User: Which surface of the target does this nanobody cover? The target is a DUF2564 domain-containing protein from Paenibacillus, or possibly one domain of it.

Target: MSRKDSSMNEQTPLTQAQNSIDKLRHAVSQALSHPTDQSVEQAHTALERAQNAVDTAVLNETGANQQPVEFAQELLGEEMSRLNKLSAD

Starting nanobody: QVQLQESGGGLVQPGGSLRLSCAASGRPISYFNMGWFRQAPGKGREFVASINPVTRRLDYTDSVKGRFTISRDNAKNTMYLQMNNLKPEDTATYYCARSDDPDTGIRPEEYDHWGQGTQVTVSS

In silico complex, binder last:
Amino acid sequence: MSRKDSSMNEQTPLTQAQNSIDKLRHAVSQALSHPTDQSVEQAHTALERAQNAVDTAVLNETGANQQPVEFAQELLGEEMSRLNKLSAD
Amino acid sequence: QVQLQESGGGLVQPGGSLRLSCAASGRPISYFNMGWFRQAPGKGREFVASINPVTRRLDYTDSVKGRFTISRDNAKNTMYLQMNNLKPEDTATYYCARSDDPDTGIRPEEYDHWGQGTQVTVSS
Repeated sequence: MSRKDSSMNEQTPLTQAQNSIDKLRHAVSQALSHPTDQSVEQAHTALERAQNAVDTAVLNETGANQQPVEFAQELLGEEMSRLNKLSAD
Repeated sequence: QVQLQESGGGLVQPGGSLRLSCAASGRPISYFNMGWFRQAPGKGREFVASINPVTRRLDYTDSVKGRFTISRDNAKNTMYLQMNNLKPEDTATYYCARSDDPDTGIRPEEYDHWGQGTQVTVSS
């Protein structure tokens, strides 16, 4: 089996959470700009993935990452609020 | 559209237990700040417990700490309140509530949607 590029081998739980939030922000922005059943569903899927990644980062938090993990939670909450307003009853 | 329906109330002796359920329709409750409130006759709605959708933090009013447990089952889109060691002062109508804002606190006016309520009576 081929070895992967070592500069790209692994992500930390924090880095994975940050990347998932970036993808979430993009998906939410797309749903807000072009609200279709598909774009809204994609934003909710991205939300679920970002929440799971942030949860994992919280569980693996070691003190040194406390501020970045808390900031990731704040960003997740902001995107959740934006999406809730679009999908509100 | 969202609908919240409480169930599980009833008459119980002091020291007894009840489990309240809040079945939600519409969007998954995991996206929202969900809470339990109660209202005794002639009083306003009092915060009981909540679960934050981002941090998963559980908050309780002091008088129920150690006796009540809030939880949820996301697959059933249902929130629960397990009430143990019930006391006459817990007698009230219990309401579940949902807020669209993850930063919601303990004030009833911060919640956007409410159930119809379920009666809990603890007779001494």

Advisor: It covers a helical surface that mixes polar and charged side chains with the hydrophobic L47 and M80. The binder's CDR1 loop lies by target H44, L47, N84 and S87, CDR2 by Q51, D55, Q73 and M80, and CDR3 by M80, S81 and N84. Numbering runs sequentially along each chain, not by an antibody scheme. All structures and outcomes here are computed, with no binder made or measured.

User: What does F to W at position 32 do?

Advisor: The mutant ranks worse than the parent, meaning the best design so far. In CDR1, F32 rests against target N84, while the tryptophan mutant has no reliable placement. The larger ring may not fit.

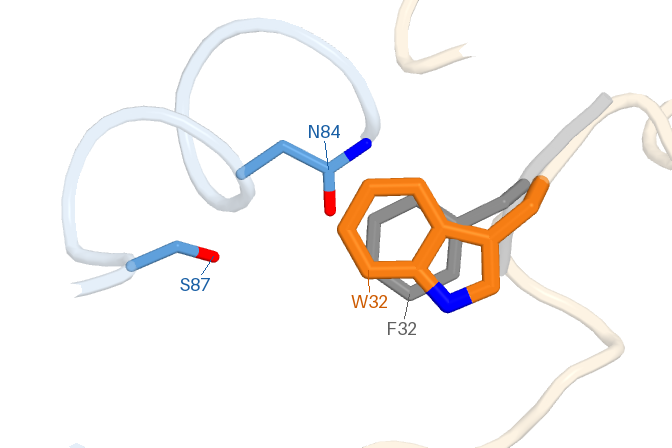
F to W at 32 near target N84 and S87, with the old side chain gray, the new one orange and target residues blue. The close-ups each come from a single predicted structure, whose polar contacts are dashed; the text goes by what most predictions agree on, which may be fewer bonds.

User: And F to K at 32?

Advisor: This also ranks worse. Lysine replaces the flat ring against target N84 with a flexible, charged chain, and the pose is uncertain. The site may prefer a modestly sized aromatic.

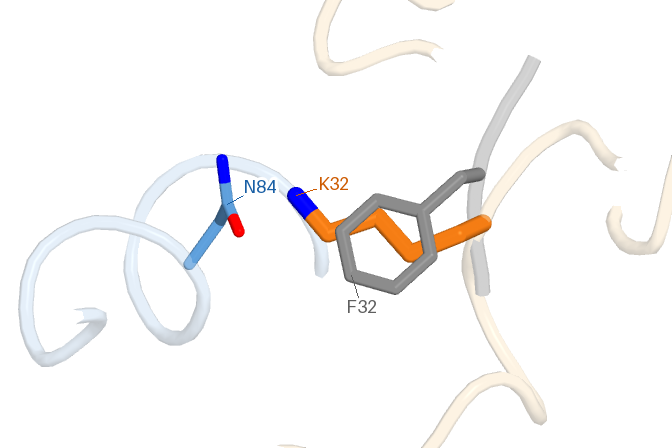
F to K at 32, beside target N84.

User: What about P to I at 53 with R to N at 56?

Advisor: The pair is expected to hurt. In the parent's CDR2, P53 touches target M80, while R56 meets Q51 and forms a salt bridge with D55. The mutant has no dependable pose, and neither edit can be blamed alone.

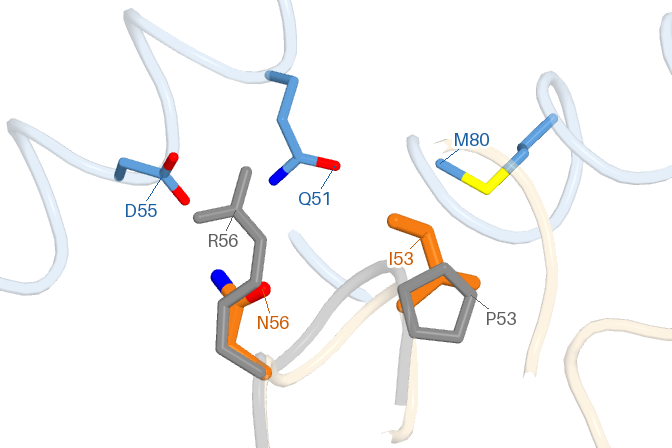
P to I at 53 and R to N at 56, laid onto the parent's pose, with target Q51, D55 and M80.

User: How does R to L at 27 fare?

Advisor: It is less likely to bind, by the model. R27 in CDR1 lies against target H44 and S87 and hydrogen-bonds to them. Leucine's side chain cannot make such bonds, which may explain its unsettled placement.

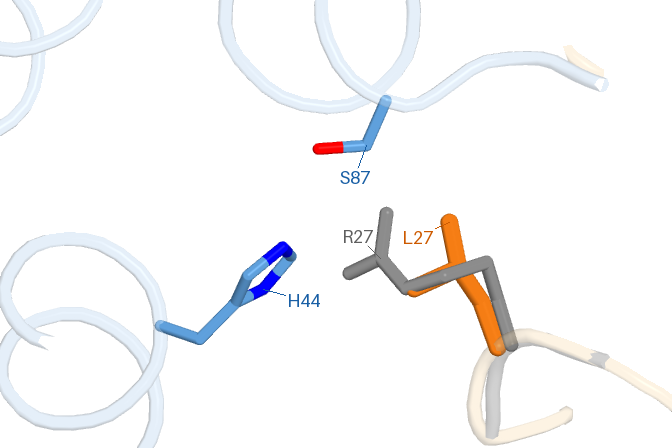
R to L at 27, overlaid on the parent's pose, with target H44 and S87.

User: And D to N at 100?

Advisor: This ranks better and becomes the parent. The CDR3 residue keeps its backbone hydrogen bond with target N84 and now also packs against it. Removing the charge at nearly constant size may allow a closer fit.

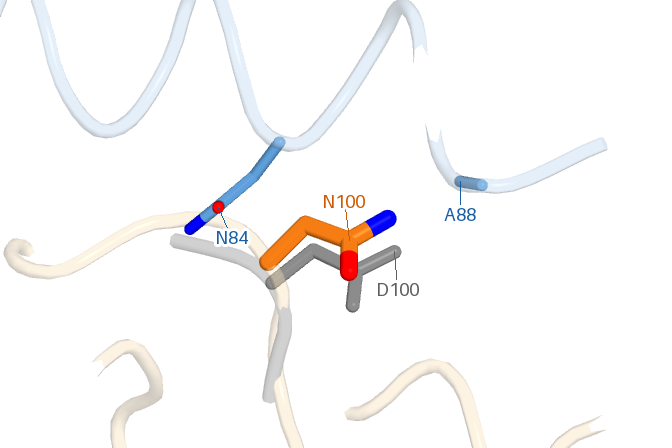
D to N at 100, with target N84 and A88.

User: What about R to G at 56 with P to A at 108?

Advisor: That mutant ranks far worse. Glycine cannot replace R56's salt bridge to target D55, while P108 in CDR3 has no consistent target contact. No clear pose emerges, and either edit could also loosen its loop.

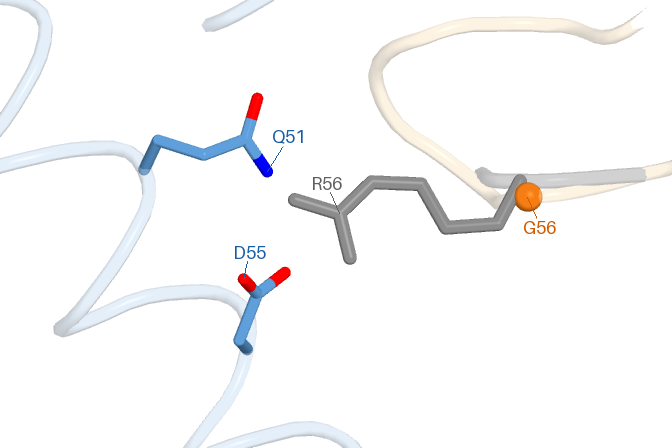
R to G at 56, laid onto the parent's pose, with target Q51 and D55.

User: What happens with R to I at 27?

Advisor: It is expected to hurt greatly. In this parent, R27 hydrogen-bonds to target H44 and N84. Isoleucine, like leucine, leaves the pose uncertain, suggesting that hydrophobic bulk cannot replace those bonds.

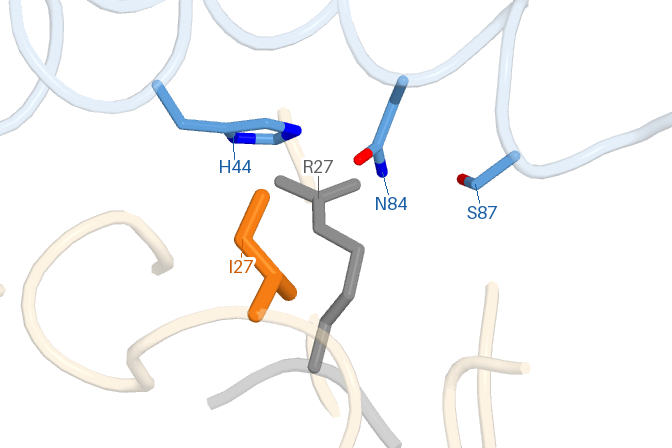
R to I at 27, with target H44, N84 and S87.

User: And Y to N at 31?

Advisor: The mutant ranks worse. Y31 in CDR1 leans on target L47 and has a backbone hydrogen bond with N84. The mutant cannot be placed reliably, perhaps because asparagine is too small and polar to cover the leucine.

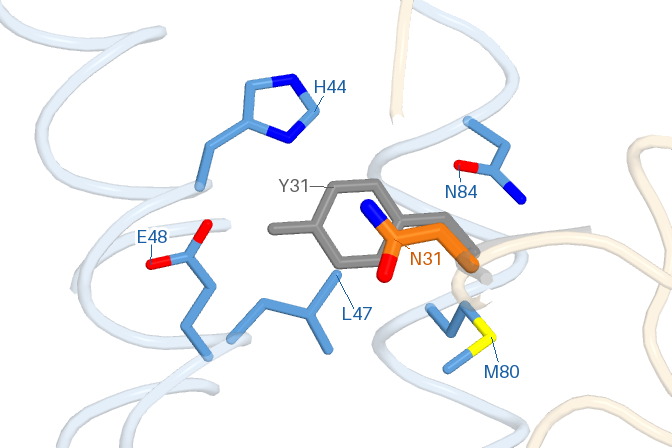
Y to N at 31, with target H44, L47, E48, M80 and N84.

User: What does V to L at 54 do?

Advisor: Binding becomes far less likely, by the model. V54 in CDR2 nestles against target Q73 and M80. Leucine gives no trustworthy pose, possibly because its extra length crowds the site.

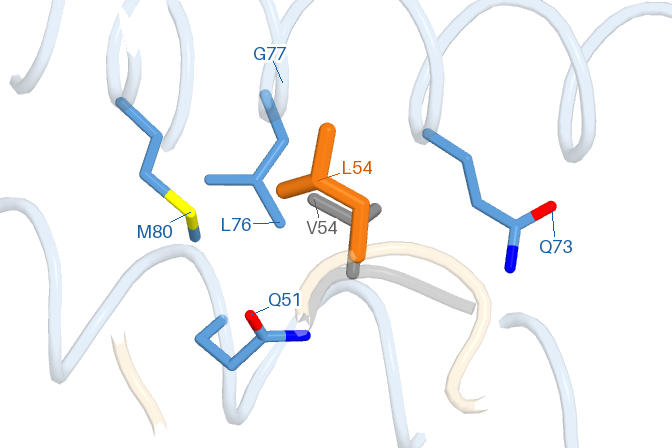
V to L at 54, overlaid on the parent's pose, with target Q73, L76 and M80.

User: And R to A at 56?

Advisor: It ranks far worse. Alanine removes the charge that pairs with target D55, and the placement becomes doubtful. This single edit suggests that the salt bridge matters.

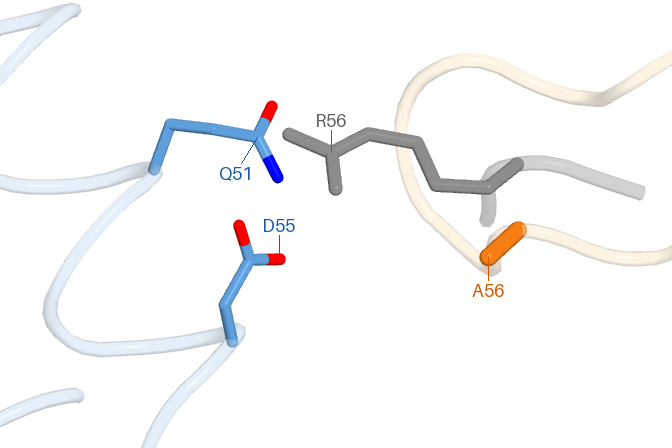
R to A at 56, with target Q51 and D55.

User: How about T to P at 55?

Advisor: This is expected to hurt badly. T55 in CDR2 only grazes target Q73, so contacts hardly explain the mutant's lack of a settled pose. Proline may distort the loop.

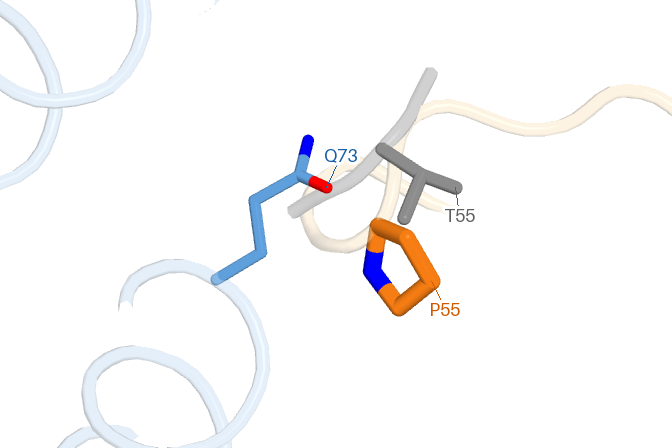
T to P at 55, laid onto the parent's pose, with target Q73.

User: And V to T at 54?

Advisor: Threonine ranks far worse. It keeps valine's shape but brings a hydroxyl to a spot against target Q73 and M80, and no firm pose results. Taken with leucine, this suggests a need for something both compact and nonpolar.

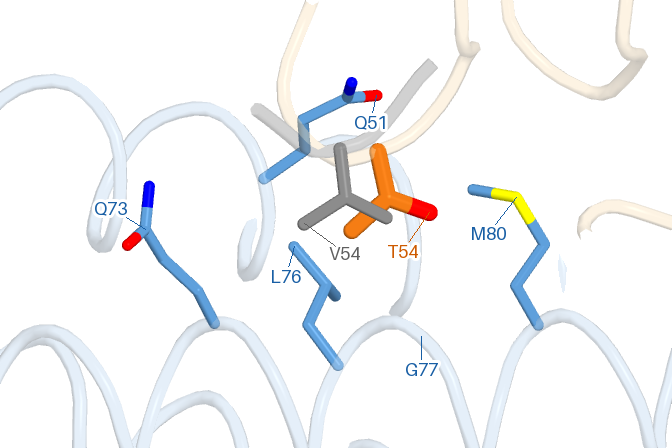
V to T at 54, with target Q73, L76 and M80.

User: What about T to Y at 55?

Advisor: By the model, this mutant is much less likely to bind. Its placement is unreliable, and threonine's faint contact with target Q73 does not say why. The loop may tolerate bulk as poorly as it does proline.

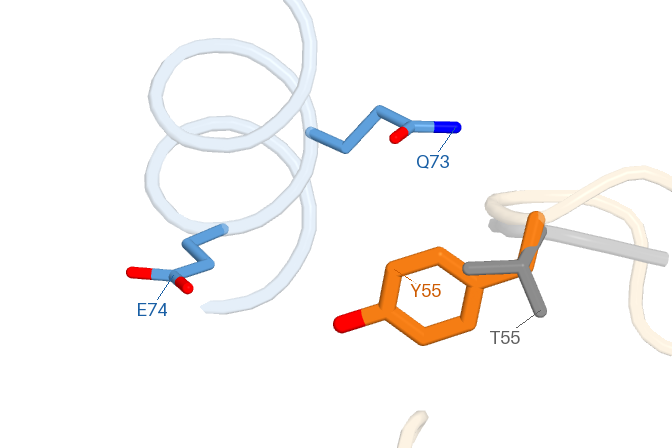
T to Y at 55, with target Q73 and E74.

User: And R to Y at 27?

Advisor: It ranks far worse. Arginine's hydrogen bonds to target H44 and N84 give way to an undefined pose. Tyrosine can hydrogen-bond too, so arginine's charge or flexible reach probably counts.

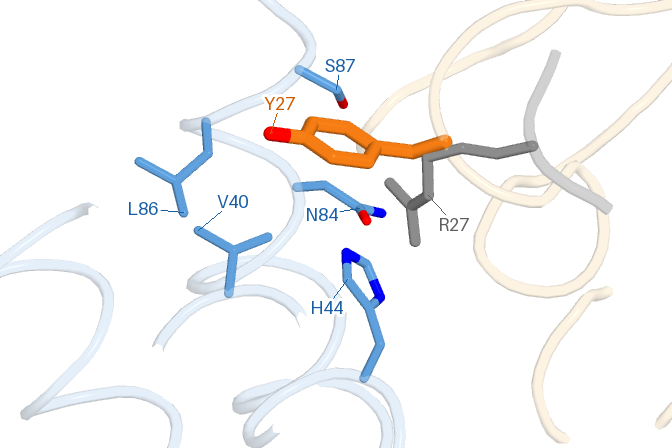
R to Y at 27, with target H44, N84 and S87.

User: What does P to Y at 102 do?

Advisor: This mutant ranks far better and is the new parent. P102 in CDR3 sits against target G77, M80 and S81. Tyrosine instead covers G77 and E78 and makes a backbone hydrogen bond with S81, while binder D101 gains a salt bridge to target K85. The target's glycine may leave room for a ring, and losing proline may let the loop adjust.

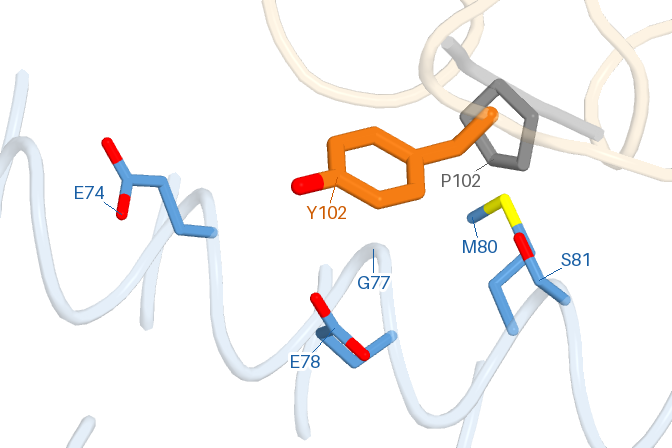
P to Y at 102, with target G77, E78, M80 and S81.

User: And P to N at 53?

Advisor: The edit is expected to hurt considerably. Asparagine still touches target M80, and binder R56 gains contact with Q51, but R27 and Y31 lose their packing against target H44 and L47, respectively. Proline may hold a shape that seats the neighboring loop.

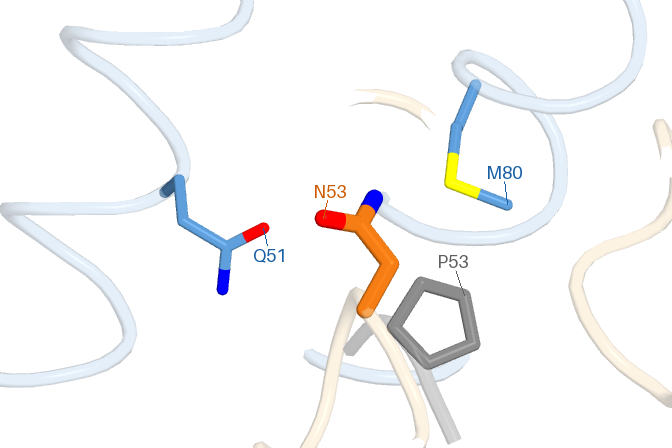
P to N at 53, with target Q51 and M80.

User: What about Y to F at 31 with F to Y at 32?

Advisor: Together they are expected to help, and both carry forward. F31 keeps its contacts with target H44, L47 and N84 and adds E48 and Q51, while Y32 still rests on N84. Binder R27 trades its hydrogen bond to N84 for a salt bridge with target E41. Binder S30 gains a backbone hydrogen bond with Q51, and V54 reaches target L76. The loop may sit more snugly, but neither edit can take sole credit.

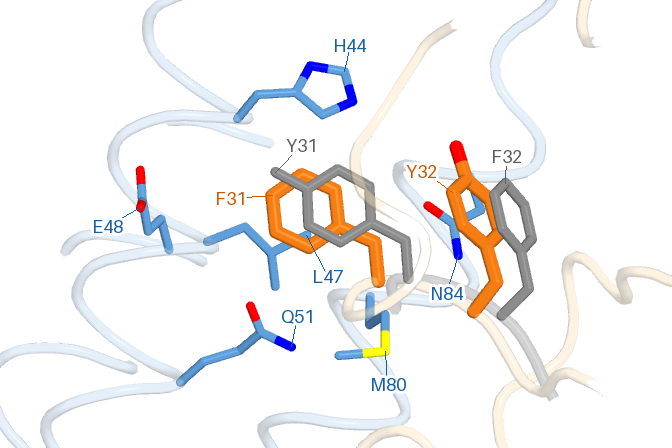
Y to F at 31 and F to Y at 32, with target H44, L47, E48, Q51 and N84.

User: And P to V at 53 with N to L at 100?

Advisor: The pair ranks far worse, so the parent stays. V53 still meets target M80, and L100 keeps the N84 contacts and adds target A88, while binder V54 loses L76. These small shifts do not clearly explain the drop or single out either edit.

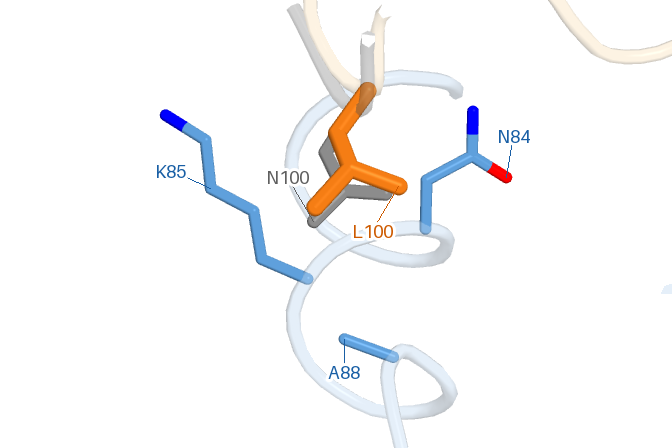
N to L at 100, with target N84, K85 and A88.

User: Which design comes out best, and what does this target want?

Advisor: The best carries Y to F at 31, F to Y at 32, D to N at 100 and P to Y at 102. It ranks far better than the start, with a confidently predicted interface.

Final nanobody: QVQLQESGGGLVQPGGSLRLSCAASGRPISFYNMGWFRQAPGKGREFVASINPVTRRLDYTDSVKGRFTISRDNAKNTMYLQMNNLKPEDTATYYCARSNDYDTGIRPEEYDHWGQGTQVTVSS

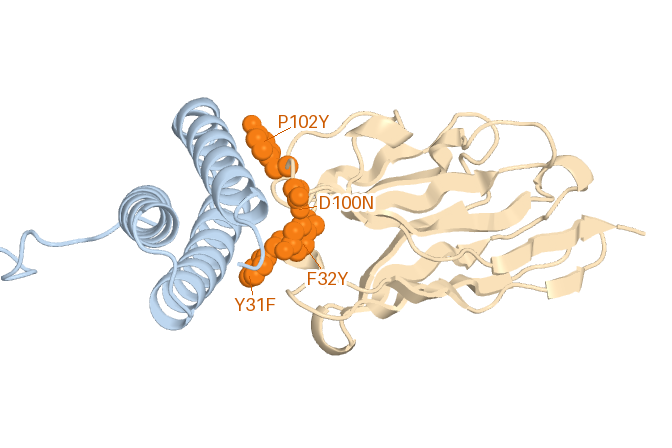
The final complex, with the target pale blue, the binder pale orange and side chains that differ from the start as orange spheres.

The predictions favor compact packing flanked by charge pairs. In CDR1, that means arginine at 27 for target E41 and H44, with phenylalanine at 31 over L47 and tyrosine at 32 against N84. In CDR2, they favor proline at 53 and valine at 54 around target M80, threonine at 55, and arginine at 56 for D55. In CDR3, they favor neutral asparagine at 100 against target N84 and tyrosine at 102 over G77 and E78, with binder D101 pairing with K85.

They weigh against replacing either arginine with an uncharged residue, giving up proline at 53, or making 54 larger or polar. Proline or a bulky ring at 55, a small polar residue at 31, and tryptophan or lysine at 32 are also expected to hurt.